Designing a helical minibinder against a four-helix bundle copper-binding protein

A surface built from helices poses an awkward chemical problem: a binder has to cover exposed hydrophobic side chains while satisfying the polar groups scattered among them. Here the target is a four-helix bundle copper-binding protein from Idiomarina, possibly just one domain of it, and the binder is a 68-residue miniprotein with two helices.

Target sequence: MTNAYQEYFNSQEKLKIASSLLSRKDYRAATTCLSLARDSAKQAFNEPVLAGNAIQSFTTCSILLIATHIRCRQKLQAYEFQQESVEQLTSWLSQARTQPLEELCRYCYQLLITGCQHSRCLGHCMQQLEESGYAHEQT

Starting binder: MKFFKKQIKIFEKFNKRFKKETKKTHGLSDDFYKELDDDFEDDFSLMDIAEDIFEDFEKEKKDDKDDK

A model of the two together, with the target as the first chain:
């Protein structure tokens, strides 16, 4: 049984560790830590009090994972995280019961998708991954 | 100025409205909500690290002699 508050706490602990690992450029260890934090943040959404923080933390983890995987030349893994993150945010957007939560979720969705277009590196890599993988998924 | 710094005001606005509503229905302490706000800001600041990583990747890609 999952306790949403325990999951939220776990995600914050993992993010603090990942921050330290990223500052030392230990991308392999940071990837593991960020994946765990992302999973825990996903579970924390189930608690209304935590949902806003969970969405923001999930998005932060997703962007960091995409960046670290691209930095490590793991394009397919970066694409998978981007694809999964878009699907998760879309699901949360459809579930949002209050306008402030909907706006947080929509903004995070836009940040994940359109942030690529505002950053030369992120936009180039993400558009190429989306076009090749997204088209494949739809066919 | 970093792109994500411009975005934090928008997040803080929506986060504040959201927590105002949940505080009415869940009765958690003010200290806990303050902790959530601090976590929100700390987590958001980590996106700056993502920008730095993307910038390093773009520079390395241009000068790429070695595809580690």
């Amino acid at each position: 049984m999952t306790n949403a508050y325990q999951e939220y706490f776990n995600s914050q602990e993992k993010l603090k560790i990942a921050s330290s690992l990223l500052s030392r450029k230990d991308y392999r260890a940071a990837t593991t830590c960020l994946s765990l934090a992302r999973d825990s943040a996903k579970q924390a959404f189930n608690e209304p009090v935590l949902a806003g923080n969970a969405i923001q933390s999930f998005t932060t983890c997703s962007i960091l994972l995409i960046a670290t995987h691209i930095r490590c030349r793991q394009k397919l893994q970066a694409y998978e995280f981007q694809q999964e993150s878009v699907e998760q945010l879309t699901s949360w957007l459809s579930q949002a019961r209050t306008q402030p939560l909907e706006e947080l979720c929509r903004y995070c969705y836009q940040l994940l998708i359109t942030g690529c277009q505002h950053s030369r590196c992120l936009g180039h890599c993400m558009q190429q991954l989306e076009e090749s993988g997204y088209a494949h998924e739809q066919t | 100025m970093k792109f994500f710094k411009k975005q934090i005001k928008i997040f803080e606005k929506f986060n504040k409205r959201f927590k105002k509503e949940t505080k009415k229905t869940h009765g958690l302490s003010d200290d806990f909500y303050k902790e959530l706000d601090d976590d929100f800001e700390d987590d958001f600041s980590l996106m700056d690290i993502a920008e730095d990583i993307f910038e390093d990747f773009e520079k390395e890609k241009k000068d790429d002699k070695d595809d580690k």

All structures here are predicted, and every verdict on binding is computed from their interfaces, not measured. Each step modifies the working design, meaning the best so far, and is compared with it. Residues belong to the binder unless assigned to the target.

Step 1. F32Y with L36K is predicted to impair binding severely, so the starting sequence stays. In the second helix, F32 rests against target Y5 and L50, while L36 sits among target Y8, L50 and N53. The variant cannot be placed reliably, so its contacts are unknown. Adding a hydroxyl and a charge to this largely hydrophobic patch is plausibly costly.

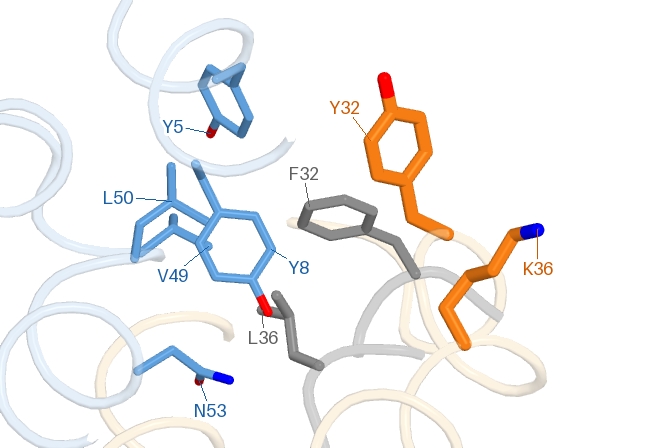
L36K and F32Y, overlaid on the earlier design's pose near target Y5, Y8, L50 and N53, with old side chains gray, new ones orange and target residues blue. Throughout, dashed lines are the polar contacts of just the one model drawn; the discussion ignores those that don't recur across predictions.

Step 2. F18E with E60V leaves the ranking essentially unchanged and is not adopted. In the first helix, F18 touches target G52 and L101; glutamate keeps L101 and hydrogen-bonds to target T98. V60 gives up a salt bridge to target R71. The new polar contact may offset the losses, or those contacts may simply contribute little.

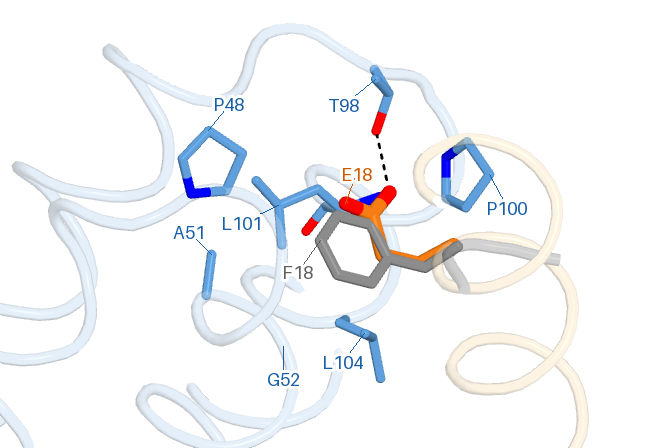
F18E beside target G52, T98 and L101.

Step 3. R17Y, L36H, E58F and D67Q together are strongly disfavored by the calculation and are dropped. Again no trustworthy pose emerges. The substitutions remove R17's salt bridge to target E103 and alter E58, which lay against target C121; D67 had no consistent partner. As in step 1, L36 becomes polar, which is suggestive but not an isolated test.

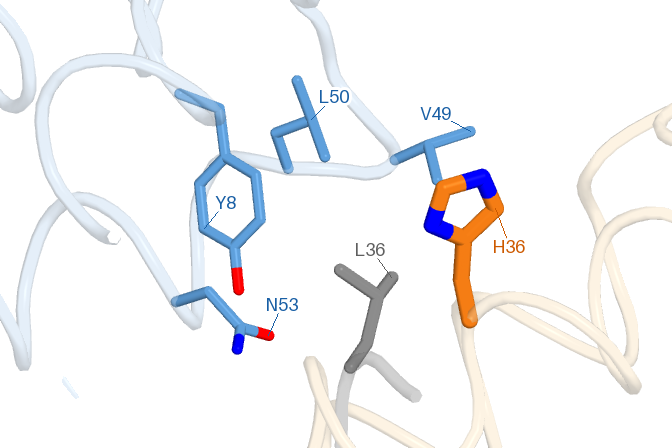
L36H, overlaid on the earlier design's pose near target Y8, L50 and N53.

Step 4. F11L, F18W and H26F are predicted to improve binding, and all three enter the working design. Like the phenylalanine before it, L11 meets target L104, Y107 and C108, and it adds Q56. F26 covers target P48 and V49, as histidine did, but with a nonpolar ring. The clearest change is W18, whose larger ring spans target V49 through G52 as well as P100 and L101. Bridging those two stretches could explain the gain, though the credit is shared.

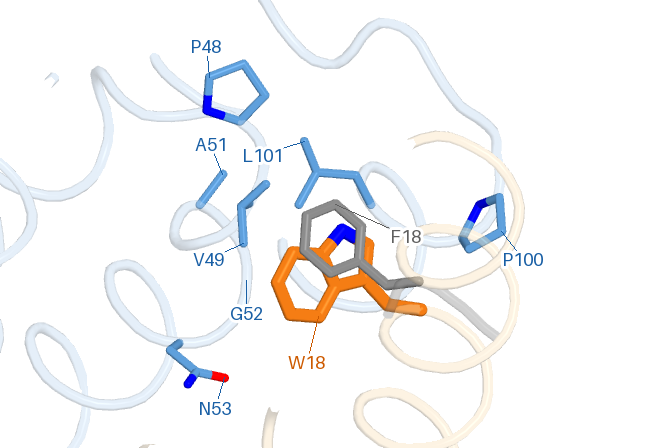
F18W among target V49, A51, G52, P100 and L101.

Step 5. With R17Q, F32L, Y33N and F54V, the design ranks worse and is set aside. Q17 touches target P100 but cannot form the salt bridge to target E103. L32 only grazes target Y5 and F9, N33 loses the hydrogen bond to the backbone of target V49, and V54 keeps target A67 but trades I70 for C121. Shrinking three aromatics at once probably leaves the second helix less well seated.

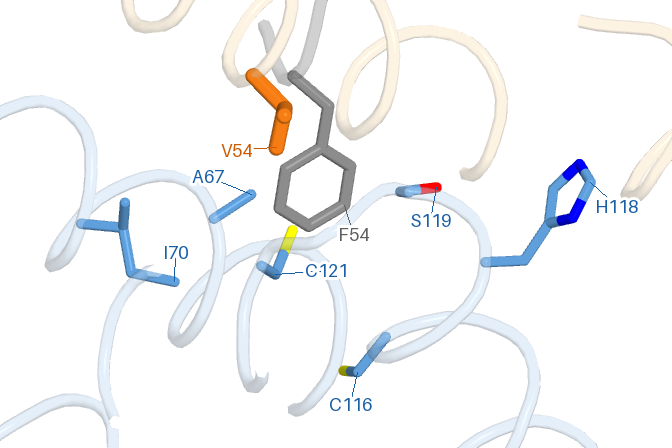
F54V near target A67, I70 and C121.

Step 6. E55F plus F57Y is less likely to bind, by the model, and neither is kept. Position 55 has no lasting target contact with either side chain. Y57 stays on target I70 and hydrogen-bonds to target K75, but leaves target R71. Elsewhere, the hydrogen bonds from N15 and Y33 disappear while others form, so the contacts offer no single explanation.

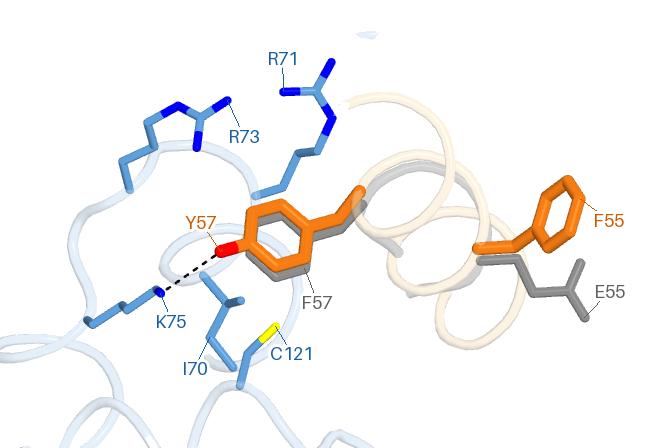
F57Y and E55F, with target I70, R71 and K75.

Step 7. The calculation favors I10E, F14K, D43N and D64I, and the set is carried forward. E10 still lies against target Y107. K14 retains phenylalanine's contacts with target E103, L104 and Y107 and adds a salt bridge to E103, as suits a long aliphatic chain with a charged tip. D43 hydrogen-bonded to target Q56, whereas N43 bonds to target Q12 and S57 and lies against Q56 and T60. An amide can both donate and accept, which may suit this neutral polar cluster. Loop position 64 stays off the target.

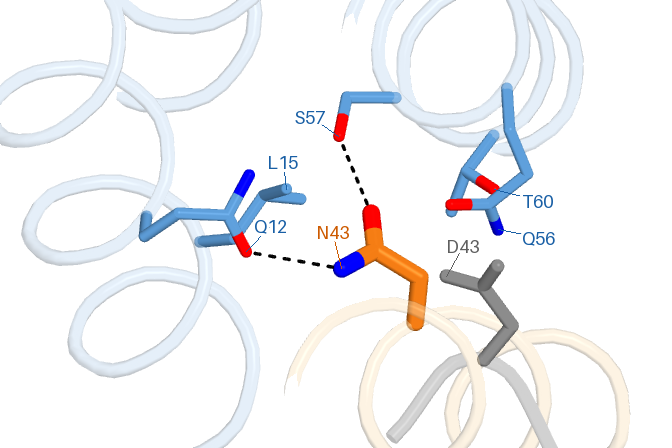
D43N among target Q12, Q56, S57 and T60.

Step 8. F26V, Y33H and F44A rank worse, leaving the working design as it is. V26 no longer reaches target P48 and V49, and A44 only brushes target Q56, which the phenylalanine covered. Position 33 is marginal either way. Lost aromatic coverage is the likeliest cause.

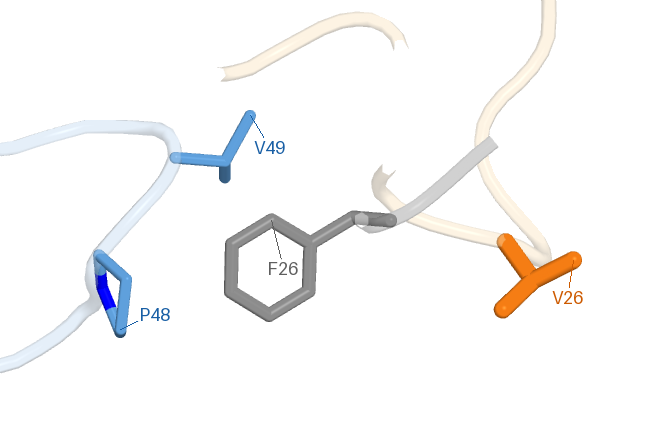
F26V opposite target P48 and V49.

Step 9. Combining Q7N, E21F, F26Y and N43D brings a large predicted drop in binding, and the variant is discarded. Restoring aspartate at 43 removes the hydrogen bonds to target Q12 and S57, consistent with the reading of step 7. The shorter N7 bonds to target Y107 instead of T114, and Y26 keeps target V49 but loses P48. F21 adds target T98 to its P100 contact, evidently without compensating.

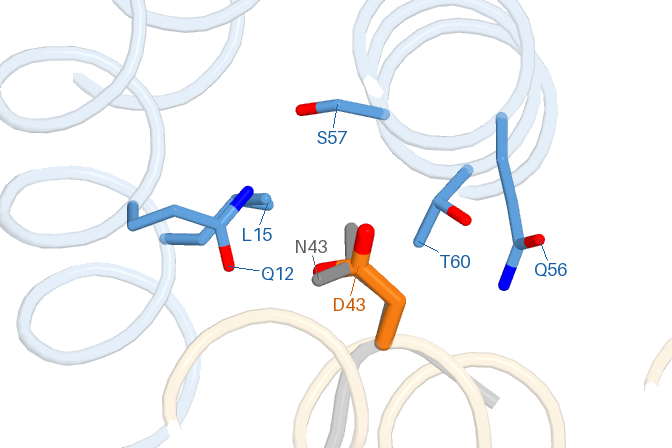
N43D with target Q12, Q56, S57 and T60.

Step 10. Q7H, N15F, K62M and I64V are disfavored by the calculation and not retained. H7 also swaps the hydrogen bond to target T114 for one to Y107, and F4 loses T114 too. F15 sits more fully on target N53 and L104 than asparagine did, but K19's hydrogen bond to N53 vanishes. The two loop residues make little or no contact, so the first helix is the more likely source of trouble.

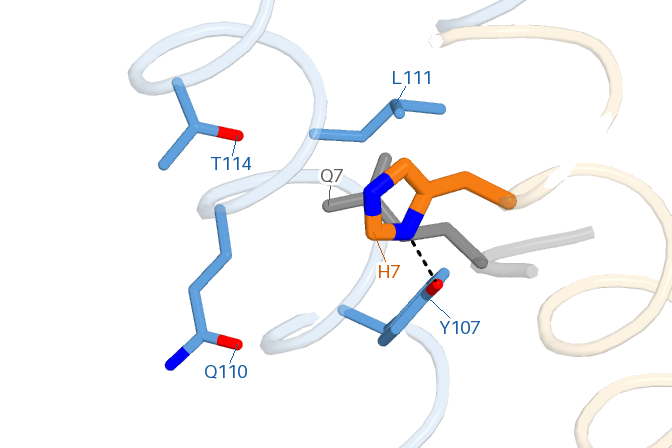
Q7H beside target Y107, L111 and T114.

Step 11. L11F, F32Y, D39E and E60T make the design much less likely to bind, by the model, so none stays. F11 gains target Q56 and L104 but loses L111. Y32 hydrogen-bonds to target Y5 in place of packing on it. E39, though only a methylene longer, loses aspartate's hydrogen bond to target Y8 and its contact with Q12, suggesting that length matters here. T60 drops the salt bridge to target R71, but step 2 tolerated that loss.

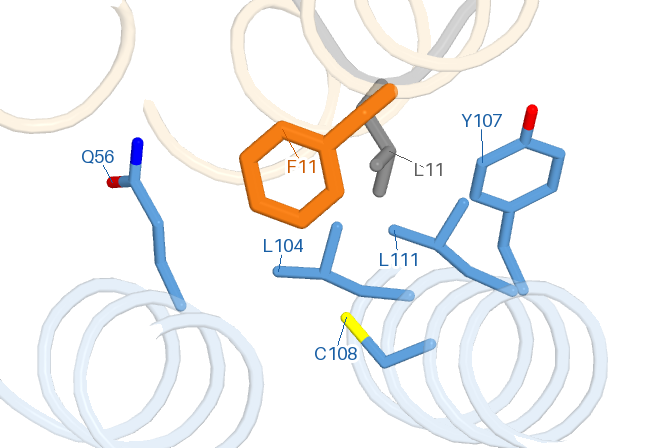
L11F among target Q56, L104, Y107, C108 and L111.

Step 12. Q7N with R17K is predicted to impair binding and is rejected. K17 keeps target P100 and gains a salt bridge to target E103, which looks helpful. However, N7 again bonds to target Y107 rather than T114, and F4 comes off target L111 and T114. Glutamine's extra reach may hold the start of this helix in a better position.

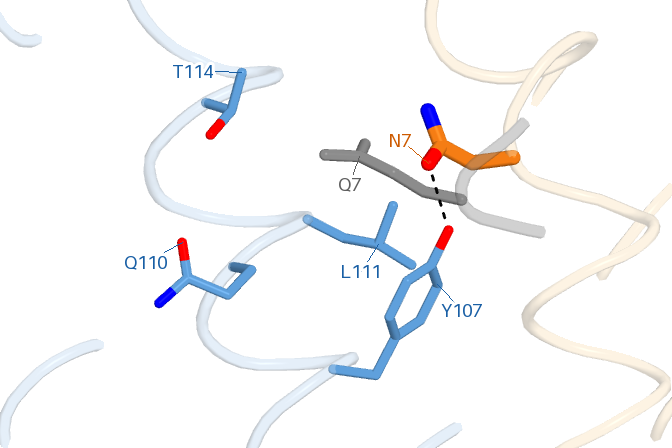
Q7N near target Y107, L111 and T114.

Step 13. The variant carrying K14L, N15I and I49W ranks worse and goes no further. L14 has the same neighbors as lysine but no salt bridge to target E103. I15 settles against target Q56 and L104, and W49 adds target A67 and T68 to isoleucine's L22 and L64. This extra hydrophobic contact apparently fails to make up for the lost charge pair, or for Q7 slipping off target T114.

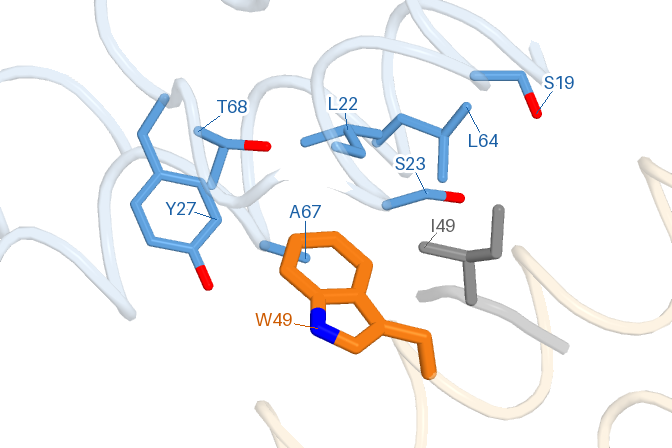
I49W with target L22, L64, A67 and T68.

Step 14. For R17L, F32M and E35P, the model predicts a steep loss of binding, and the working design stands. L17 scarcely reaches target P100, M32 loses the ring's contacts with target Y5 and V49, and P35 loses a faint contact with target F9. Proline also lacks the backbone NH needed for helical hydrogen bonding, so it may distort the second helix.

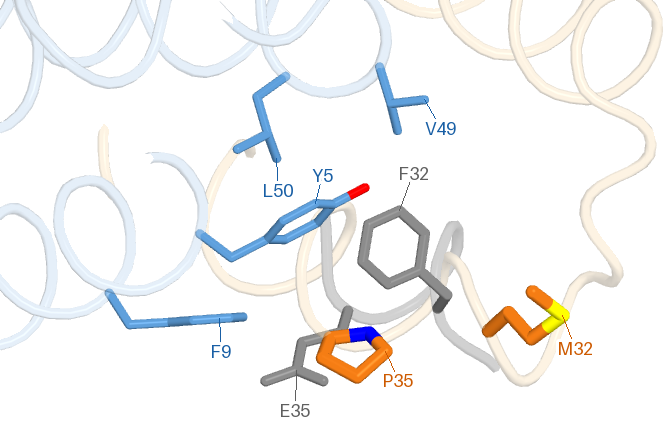
F32M and E35P near target Y5, F9 and V49.

Step 15. The calculation disfavors E21N, L36F, F40L and E58K, which are left out. F36 spreads over target Y5, Y8, F9 and L50, but gives up leucine's packing and backbone hydrogen bond with target N53. L40 loses target L104 and hardly meets Q56. Positions 21 and 58 keep their previous contacts. Moving the bulk from 40 to 36 seems to fit this surface less well.

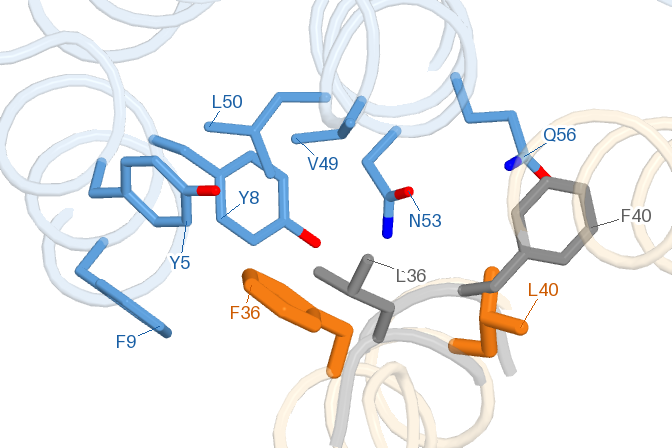
L36F and F40L with target Y5, Y8, F9, L50, N53 and Q56.

Step 16. L11S, L46F, I53M and F57Y rank far worse and are abandoned. Serine makes only glancing contact where leucine nestled against target Y107, C108 and L111. F46 keeps target L15 and S19 but trades T60 and L64 for K16. M53 exchanges target Y27 and R71 for L22 and T68, and Y57 again bonds to target K75. W18 also loses target V49 through A51, so the disruption appears to spread along the interface.

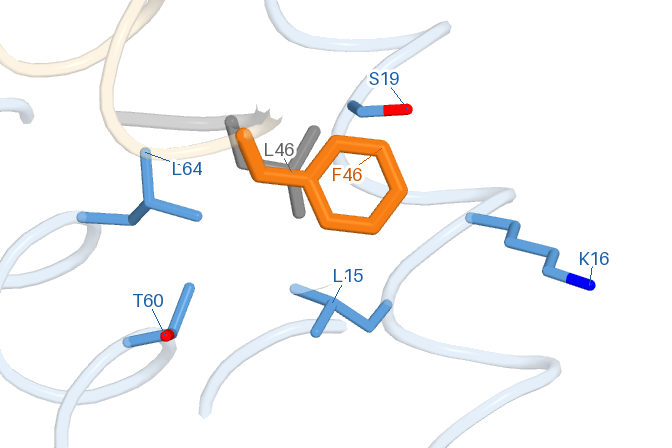
L46F near target L15, K16, S19, T60 and L64.

Step 17. Binding is predicted to suffer badly with L11T, K19V, F54Q and K65R, so these are not kept. T11 retains only target Y107, and V19 cannot hydrogen-bond to target N53. Q54 bonds to target S119 but vacates the ring's contacts with A67, G115 and H118. Position 65 loses only a faint contact. Polar replacements at 11 and 54 probably sacrifice more packing than a hydrogen bond repays.

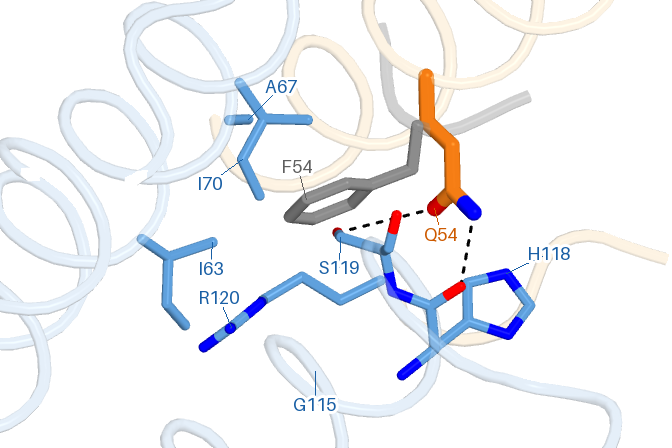
F54Q among target A67, G115, H118 and S119.

Step 18. F26W with K62F is more likely to bind, by the model, and both join the working design. W26 covers the same target P48 and V49 as phenylalanine, while loop position 62 has no regular partner before or after. Q7 gains a hydrogen bond to the backbone of target Q110. The larger indole may cover the proline and valine better, but the contacts do not settle which substitution helps.

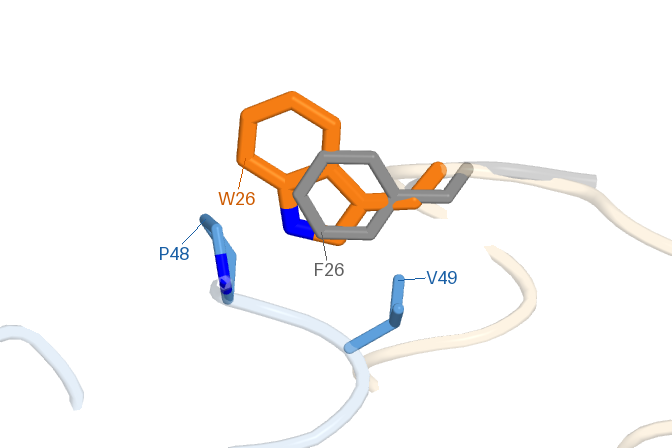
F26W against target P48 and V49.

The best design overall comes from step 18 and is predicted to bind far better than the start, with a confidently modelled interface. It carries I10E, F11L, F14K, F18W, H26W, D43N, K62F and D64I.

Final binder: MKFFKKQIKELEKKNKRWKKETKKTWGLSDDFYKELDDDFEDNFSLMDIAEDIFEDFEKEKFDIKDDK

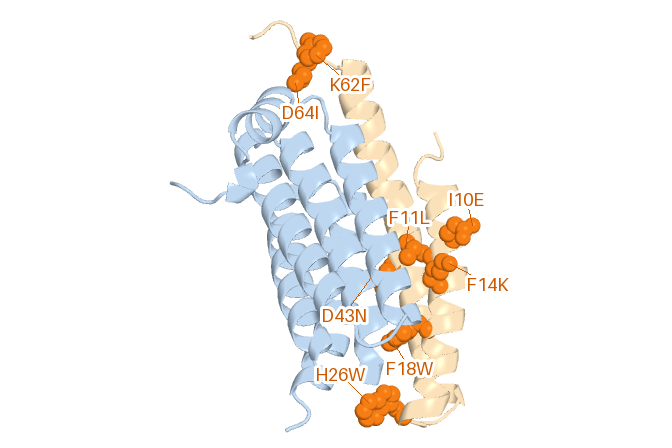
The final complex, with the target pale blue, the binder pale orange and side chains that differ from the start as orange spheres.

So what does this target want? Since substitutions always came in groups, these preferences are inferences. On the first helix, the predictions favor leucine at 11 against target Y107, C108 and L111, and tryptophan at 26 over target P48 and V49. Tryptophan at 18 bridges the target's V49 and L101 regions, although glutamate there was tolerated early on. On the second helix, they favor keeping F32 and L36 by target Y5 and Y8, F40 and F44 by target Q56, L46 by target L15 and L64, and F54 between target A67 and H118.

Among polar groups, the predictions favor the right reach and charge: Q7 for target T114, K14 for target E103, D39 for target Y8, and neutral N43 for target Q12 and S57. They argue against small polar residues at 11, polar replacements at 36 or 54, shrinking the interface aromatics, and proline within the second helix. Added bulk or a new hydrogen bond is generally a poor bet when it displaces existing packing.